Editing a minibinder against a halobacterial PAC2 family protein

The target is a PAC2 family protein from Halobacteria: MTDDISLEIETADPPETNLVVAFPGPGMGAISANQYLIEQLGLEETGHVRAEGLAAVTPFADGRPYHHTRLFTSESLECTLLTSELPIPTHLTEPFGRILLEWVEDNGVDEVTVLTTMPTLASDDLFYVASEDYYDRRLADRSESLSLSPLTGGFFTGVNASLTSRAIDTDLRVGVLATAVERPHVLDGDAALRLVEGLQEIYEFDVDTDELRQFADRTRDHYRELVEQVEAQTRAQQRPAVEDRGFM

The starting minibinder is: MSNFFKTDRFAMIVPVETDKGEDLAIIYFYKGDDGKPKLAVETVSNDEELAKKVIKETLDEIKESV

Computed backbone of the complex, before any changes:
């Protein structure tokens, strides 16, 4: 009868005061950036989101299942990274945002950095939308070194709207770090790289980005080669060659 | 923790609009045993025609991006 959603955020330890969030979006740049940092810094999962009413999807890697939405905490960076591999259905974005913000406020999180990608951006620079206190704390001294520009206008939707809207009238510091994507429906490793480089400056840490650059190169090569293969097979035959259902 | 960024296999979940509302597609990129790139799509609803549509749209997007 109703599309009820029940969300609980379960953590073994309290989060750090700075939260970096990434949700699925164009080019998967935001979640790829957080995932790269998690792997490069060797962070362990410290929490997850349990959800009822969402599609039954369980990610796995290397023979191990894991929660679709997880938290990883770095005491040394004073950051907790939230990464989600499950897109939130449009009608559930408002209740999800509300529950996340309640958890933020109840658990001593003072600052949220939102990673995002926007296919409407014409430049591959980094862009921001931030509350004044976030800007003063994190961006004012770094805008020239990052080639950072404010987004001149627009609208956020979904969970990003909830997070940014909360900063208007509260003490929560919120900043959005945004970059362009070329191909919104496939992985864009270059967008992820730009977001990682932005976080390195904002939170003053270093990670080796060579593996992410190589990943971006391999995905571009994969896409190019795939299209060439399909086009060659289409000219020789009338059937698409890419309908392969033996996966999994 | 897996070494996601070193493998030649990756996947993503994207929302897809249908006549019945939103569905989810899982898009896989991998190399076959012959070394050739492959693309596969599943939908959470197990809708074969939707999966074929997503494959076509994904390839079209890649081609348009040159």
């Amino acid at each position: 009868m109703t599309d009820d959603i029940s969300l609980e955020i379960e953590t073994a330890d309290p989060p750090e005061t700075n939260l970096v969030v990434a949700f699925p979006g164009p080019g998967m740049g935001a979640i790829s950036a957080n995932q790269y940092l998690i792997e490069q810094l060797g962070l362990e999962e410290t929490g997850h989101v349990r959800a009822e009413g969402l599609a039954a999807v369980t990610p796995f890697a290397d023979g191990r299942p894991y929660h679709h939405t997880r938290l990883f905490t770095s005491e040394s960076l004073e950051c907790t990274l939230l990464t989600s591999e499950l897109p939130i259905p449009t009608h559930l974005t408002e209740p999800f945002g509300r529950i996340l913000l309640e958890w933020v406020e109840d658990n001593g999180v003072d600052e949220v950095t939102v990673l995002t990608t926007m296919p409407t951006l014409a430049s591959d620079d980094l862009f921001y939308v931030a509350s004044e206190d976030y800007y003063d704390r994190r961006l004012a001294d770094r805008s020239e070194s990052l080639s950072l520009s404010p987004l001149t206008g627009g609208f956020f939707t979904g969970v990003n709207a909830s997070l940014t809207s909360r900063a208007i009238d509260t003490d929560l510091r919120v900043g959005v770090l945004a970059t362009a994507v070329e191909r919104p429906h496939v992985l864009d490793g270059d967008a992820a790289l730009r977001l990682v480089e932005g976080l390195q400056e904002i939170y003053e840490f270093d990670v080796d980005t060579d593996e992410l650059r190589q990943f971006a190169d391999r995905t571009r090569d994969h896409y190019r080669e795939l299209v060439e293969q399909v086009e060659a097979q289409t000219r020789a035959q009338q059937r698409p060659a890419v309908e392969d259902r033996g996966f999994m | 923790m897996s070494n996601f960024f070193k493998t030649d296999r990756f996947a993503m979940i994207v929302p897809v609009e249908t006549d019945k509302g939103e569905d989810l597609a899982i898009i896989y990129f991998y190399k076959g045993d012959d070394g050739k790139p492959k693309l596969a799509v599943e939908t959470v609803s197990n809708d074969e025609e939707l999966a074929k549509k997503v494959i076509k749209e994904t390839l079209d997007e890649i081609k348009e991006s040159v």

All structures and effects on binding described here are computed predictions, not laboratory measurements.

Trial 1 gives the binder isoleucine in place of Phe29 and lysine in place of Leu39, and the modelled interaction gets weaker. In the starting design, the first template, Phe29 on strand 2 lies against target Val186, His222, Tyr223 and Leu226, and Leu39 on strand 3 also meets Leu226. The variant cannot be placed reliably, but losing a ring and adding a charge plausibly suits this largely nonpolar patch poorly.

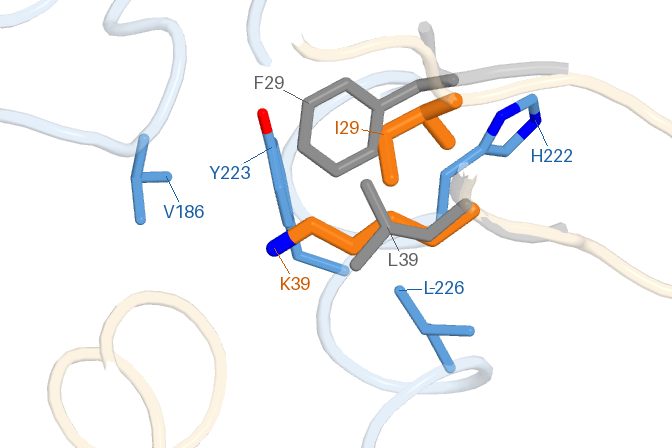
Binder Phe29 to isoleucine and Leu39 to lysine near target Tyr223 and Leu226, with old side chains gray, new ones orange and target residues blue. Only one of the repeated predictions is pictured each time, with dashes for its possible hydrogen bonds; the text goes by what most predictions agree on, which may be fewer bonds.

Trial 2 puts tyrosine in place of Phe10, glutamine in place of Glu17 and glutamate in place of Lys20. This variant is predicted to bind far more weakly. Phe10, on strand 1, contacts target Leu187, Thr219 and Tyr223, while the other two have no lasting partner. The new binding geometry is too uncertain to show which edit is responsible.

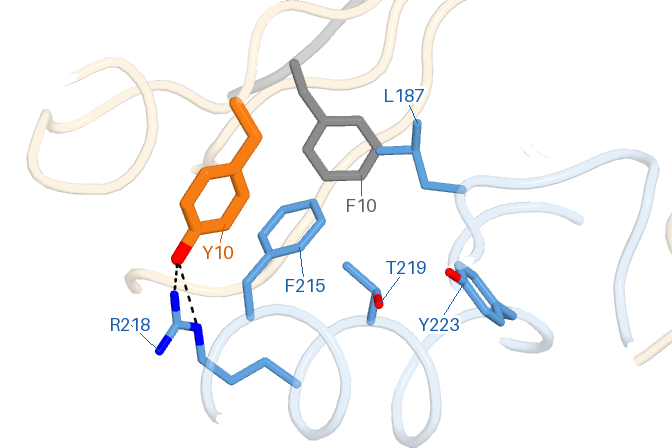
Binder Phe10 to tyrosine, with target Leu187, Thr219 and Tyr223.

In trial 3, glycine in place of Asn3 and alanine in place of Ser65 are expected to enhance affinity greatly. In the N-terminal loop, Asn3 only grazes the target, whereas Gly3 makes a backbone hydrogen bond to target Glu39, and binder Met1 settles against target Gln35 and Glu85. On the helix, Ala65 keeps little of the serine's contact with target Arg183. Glycine's flexibility may let the loop fit better, though neither edit is tested alone. This design becomes the template.

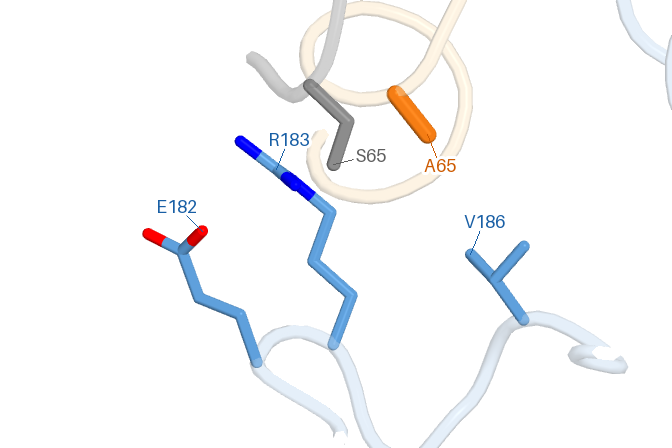
Binder Ser65 to alanine, with target Glu182, Arg183 and Val186.

Trial 4 uses phenylalanine in place of Pro15, methionine in place of Ile62 and glutamine in place of Glu64. The modelled interaction gets much weaker. Phe15 extends the proline's contact with target Pro87 to Ile88 and Pro89, Met62 trades target Val227 for Leu226, and Gln64 replaces a salt bridge to target Arg183 with a backbone hydrogen bond. These modest shifts do not clearly explain so large a drop.

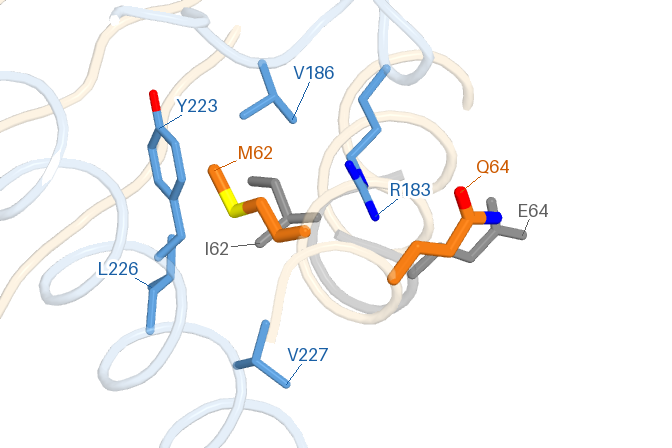
Binder Ile62 to methionine and Glu64 to glutamine, with target Arg183, Tyr223, Leu226 and Val227.

Trial 5, with glutamine in place of Leu24 and tyrosine in place of Ile27, both on strand 2, is predicted to be strongly deleterious. Gln24 stays against target Pro87 and adds a hydrogen bond to its backbone. Tyr27, however, loses most of the isoleucine's contact with target His185, and binder Met12 loses target Gly27 and His185. The bulky ring may disturb the fit around that histidine.

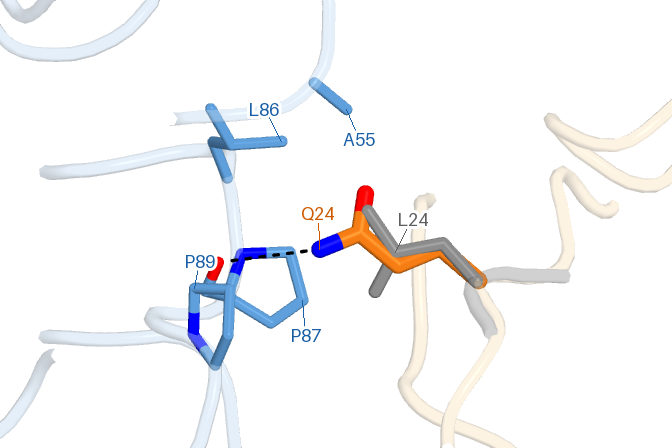
Binder Leu24 to glutamine, with target Leu86, Pro87 and Pro89.

Trial 6 has isoleucine in place of Leu39 and methionine in place of Glu42, a pair expected to reduce affinity. Position 39 only brushes target Leu226 with either side chain, and position 42 has no steady partner. Binder Lys6, Asp8 and Glu22 lose contacts while other residues gain some, so the cause is unclear.

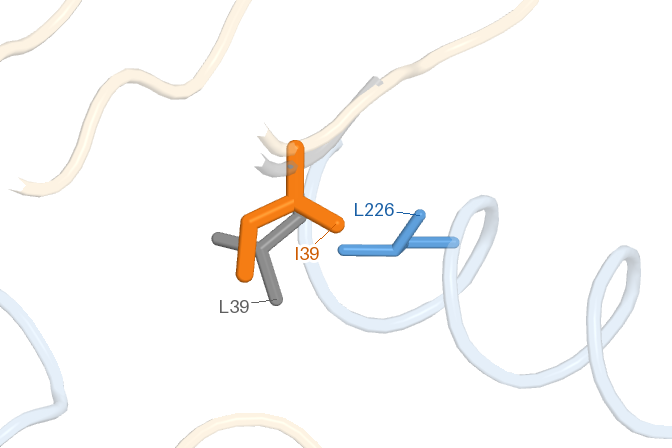
Binder Leu39 to isoleucine, with target Leu226.

In trial 7, tyrosine in place of both Lys36 and Ala65 is predicted to be roughly neutral. Tyr36 meets target Gln229 as the lysine does. Tyr65 reaches much farther than alanine, contacting target Arg183, Val186 and Tyr223 and hydrogen bonding to Arg220. Losses elsewhere, including the backbone hydrogen bond from binder Pro37 to target Gln229, may offset this. The template stays as it is.

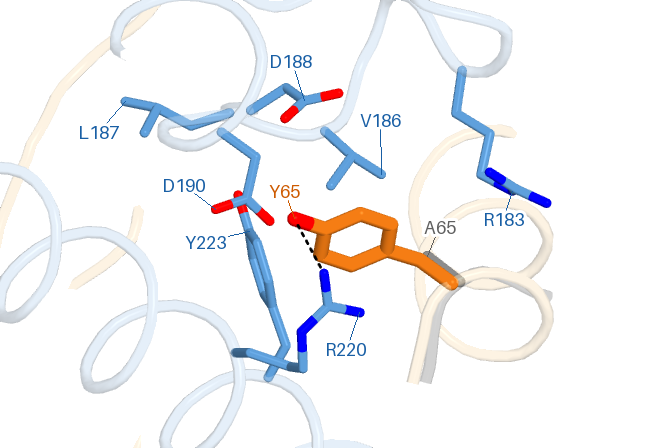
Binder Ala65 to tyrosine, with target Arg183, Val186, Arg220 and Tyr223.

Trial 8 introduces phenylalanine in place of Ile13, methionine in place of Leu24 and valine in place of Glu42. The design is predicted to bind more weakly. Phe13 and Met24 keep target Pro87 and add Leu86, Phe13 also reaches target Val57, and Val42 stays clear of the interface. Binder Glu22 loses its packing against target Thr90, so the new side chains may shift a neighbour as they gain contacts.

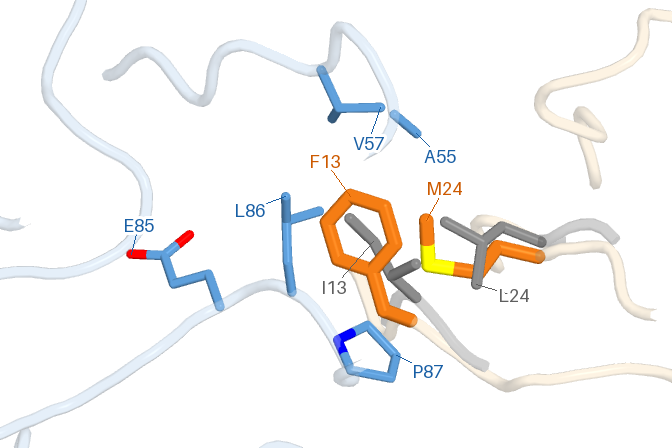
Binder Ile13 to phenylalanine and Leu24 to methionine, with target Val57, Leu86 and Pro87.

With threonine in place of Met12, glutamate in place of Phe29 and methionine in place of Glu64, trial 9 makes the modelled interaction far weaker. Thr12 gains a hydrogen bond to the backbone of target His185 but loses Gly27. Glu29 hydrogen bonds to target His222 but gives up Tyr223 and Leu226, and Met64 leaves target Arg183. The new polar bonds probably do not repay the lost nonpolar packing.

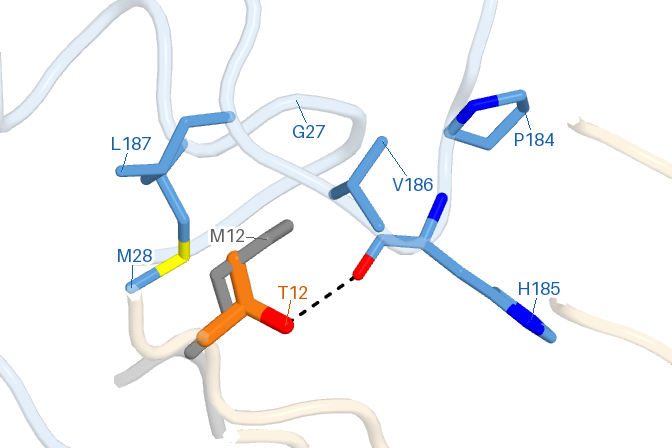
Binder Met12 to threonine, with target Gly27, Met28, His185 and Leu187.

Trial 10 puts alanine in place of Ile13 and isoleucine in place of Glu61, which is expected to reduce affinity sharply. Ala13 hardly reaches target Pro87, on which Ile13 rests. Ile61 still lies along target Arg183, Pro184 and His185, but its side chain cannot make the glutamate's hydrogen bond to the His185 backbone. Either loss could matter.

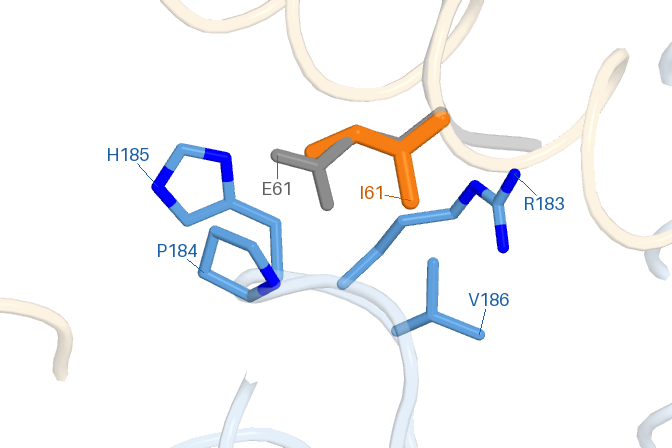
Binder Glu61 to isoleucine, with target Arg183, Pro184 and His185.

Trial 11 combines tyrosine in place of Phe10, isoleucine in place of Val14 and methionine in place of Pro37. The modelled interaction gets stronger. Tyr10 keeps target Leu187, exchanges Tyr223 for Phe215, Thr219 and His222, and hydrogen bonds to that histidine. Met37 also reaches target His222 while preserving the backbone hydrogen bond to Gln229, and Ile14 touches target His185 as valine does. Better enclosure of His222 is a plausible reason. Tyr10 also appears in trial 2, which suggests that the accompanying edits matter. All three edits enter the template.

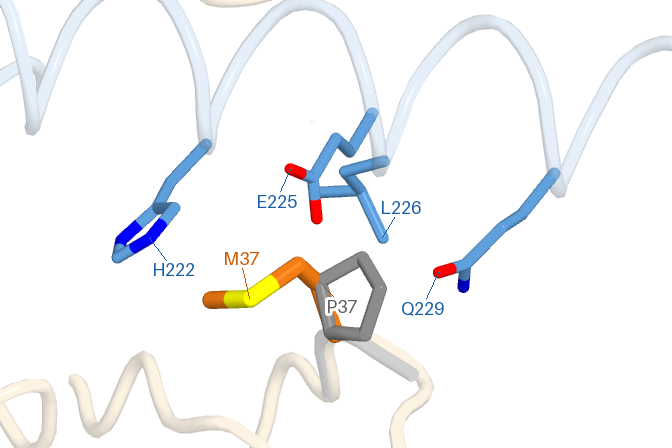
Binder Pro37 to methionine, with target His222, Glu225, Leu226 and Gln229.

Trial 12 has methionine in place of both Ser2 and Phe5, and serine in place of Met12. The set is predicted to be highly deleterious. Met2 picks up target Gln35, but Met5 loses the ring's contacts with target Ser32, Gln35 and Glu39, keeping Tyr36, Leu212 and Phe215. Ser12 hydrogen bonds to the backbone of target His185 yet loses Gly27 and Leu187. Both sites probably end up underfilled.

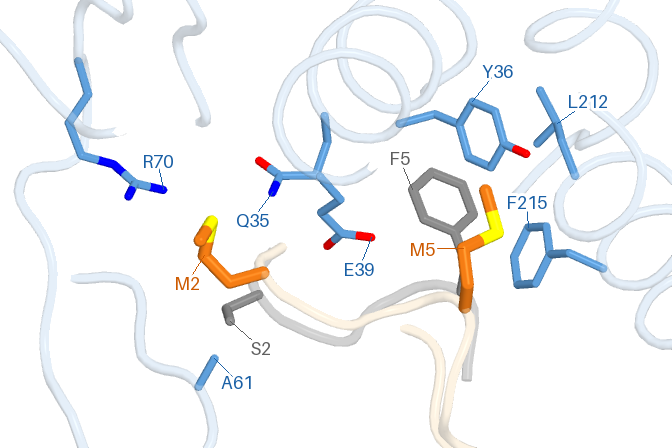
Binder Phe5 and Ser2 to methionine, with target Gln35, Tyr36, Leu212 and Phe215.

In trial 13, tyrosine in place of Asp8 and leucine in place of Phe29 give a design predicted to bind more weakly. Loop position 8 meets target His222 either way. Leu29 retains target Tyr223 but loses His222 and Leu226, suggesting that a smaller hydrophobic side chain cannot span this patch.

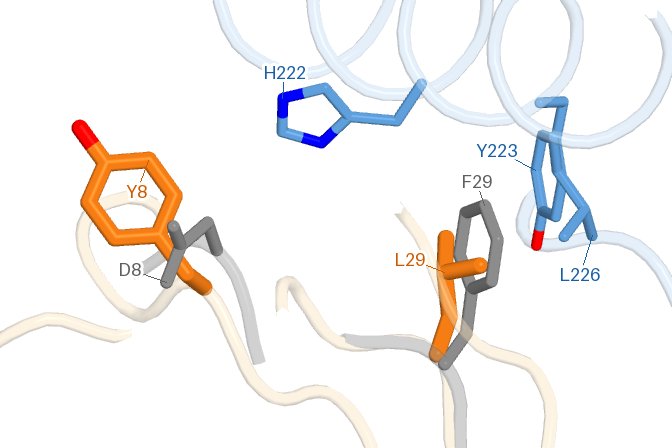
Binder Phe29 to leucine and Asp8 to tyrosine, with target His222, Tyr223 and Leu226.

Trial 14 uses glutamate in place of Leu39, glycine in place of Glu61 and valine in place of Ala65, and is expected to reduce affinity substantially. Binder Glu39 swaps nonpolar contact with target Leu226 for a hydrogen bond to His222, while binder Tyr10 loses its own bond to that histidine. Gly61 gives up target Arg183 and the His185 backbone bond, and may also loosen the helix. Val65, like alanine, makes only glancing contact.

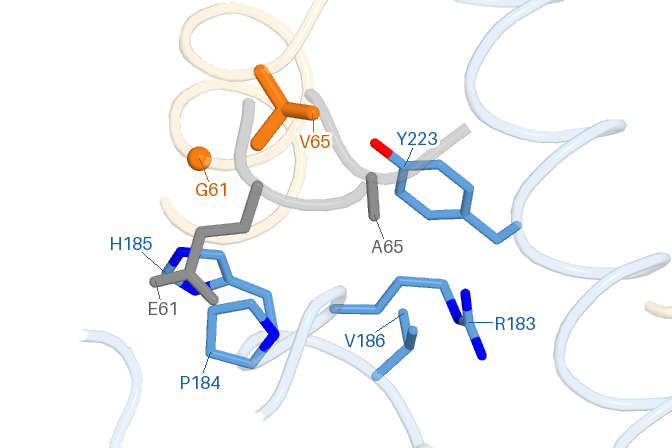
Binder Glu61 to glycine and Ala65 to valine, with target Arg183, His185 and Tyr223.

Trial 15 pairs alanine in place of Met12 with leucine in place of Phe29, and the modelled interaction gets weaker. Ala12 keeps only target Met28, losing Gly27, His185 and Leu187, and Leu29 again holds only target Tyr223. Both remain nonpolar, so lost reach is the likely cost.

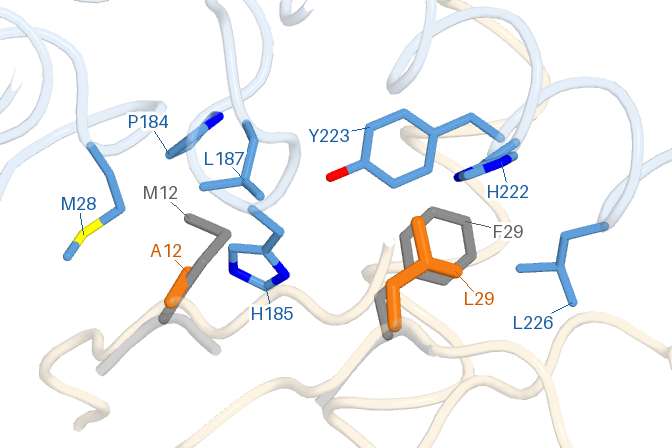
Binder Met12 to alanine and Phe29 to leucine, with target Met28, His185, Tyr223 and Leu226.

Trial 16 puts threonine in place of Ile13 and methionine in place of Glu64, leaving predicted affinity about the same. Thr13 exchanges contact with target Val57 and Pro87 for a hydrogen bond to the Glu85 backbone. Met64 stays against target Arg183 without the salt bridge, which suggests that the bridge is dispensable or compensated here. Neither edit is kept.

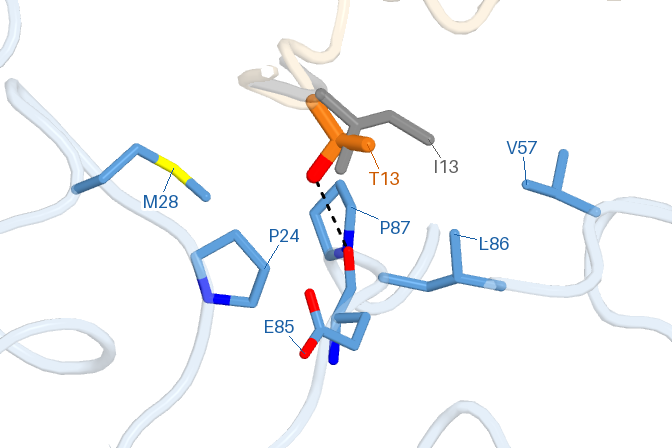
Binder Ile13 to threonine, with target Val57, Glu85 and Pro87.

The best design overall is the template from trial 11, predicted to bind far more tightly than the start. It carries Gly3, Tyr10, Ile14, Met37 and Ala65: MSGFFKTDRYAMIIPVETDKGEDLAIIYFYKGDDGKMKLAVETVSNDEELAKKVIKETLDEIKEAV

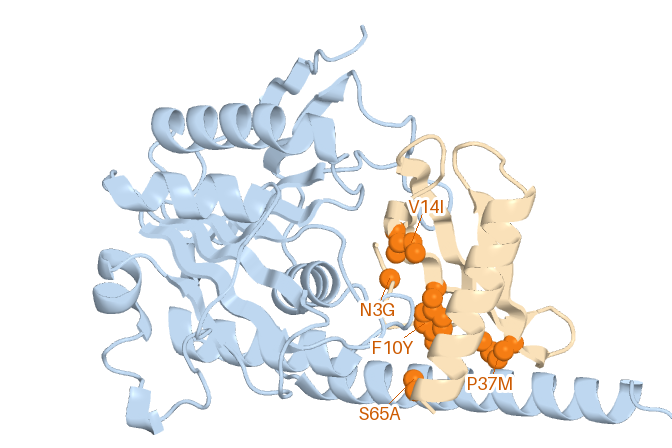
The final complex, with the target pale blue, the binder pale orange and side chains that differ from the start as orange spheres.

The predictions favor large hydrophobic side chains at the heart of this interface, although every trial combines edits and each position's role is inferred. Binder position 5 suits an aromatic ring against target Tyr36, Leu212 and Phe215, and position 29 suits one spanning target His222, Tyr223 and Leu226. Position 12 suits a long methionine reaching target Met28, His185 and Leu187. Around these, the predictions favor binder Tyr10 and Met37 at target His222, binder Glu61 bonded to the backbone of target His185, a flexible glycine at position 3, and the binder's original Leu24, Ile27 and Leu39.

They disfavor shrinking binder positions 5, 12 or 29, placing charge at 29 or 39, and removing the hydrogen bond at 61. Positions 13, 36, 64 and 65 appear to tolerate some substitutions, but a larger side chain that merely touches more of the target is no assurance of higher predicted affinity.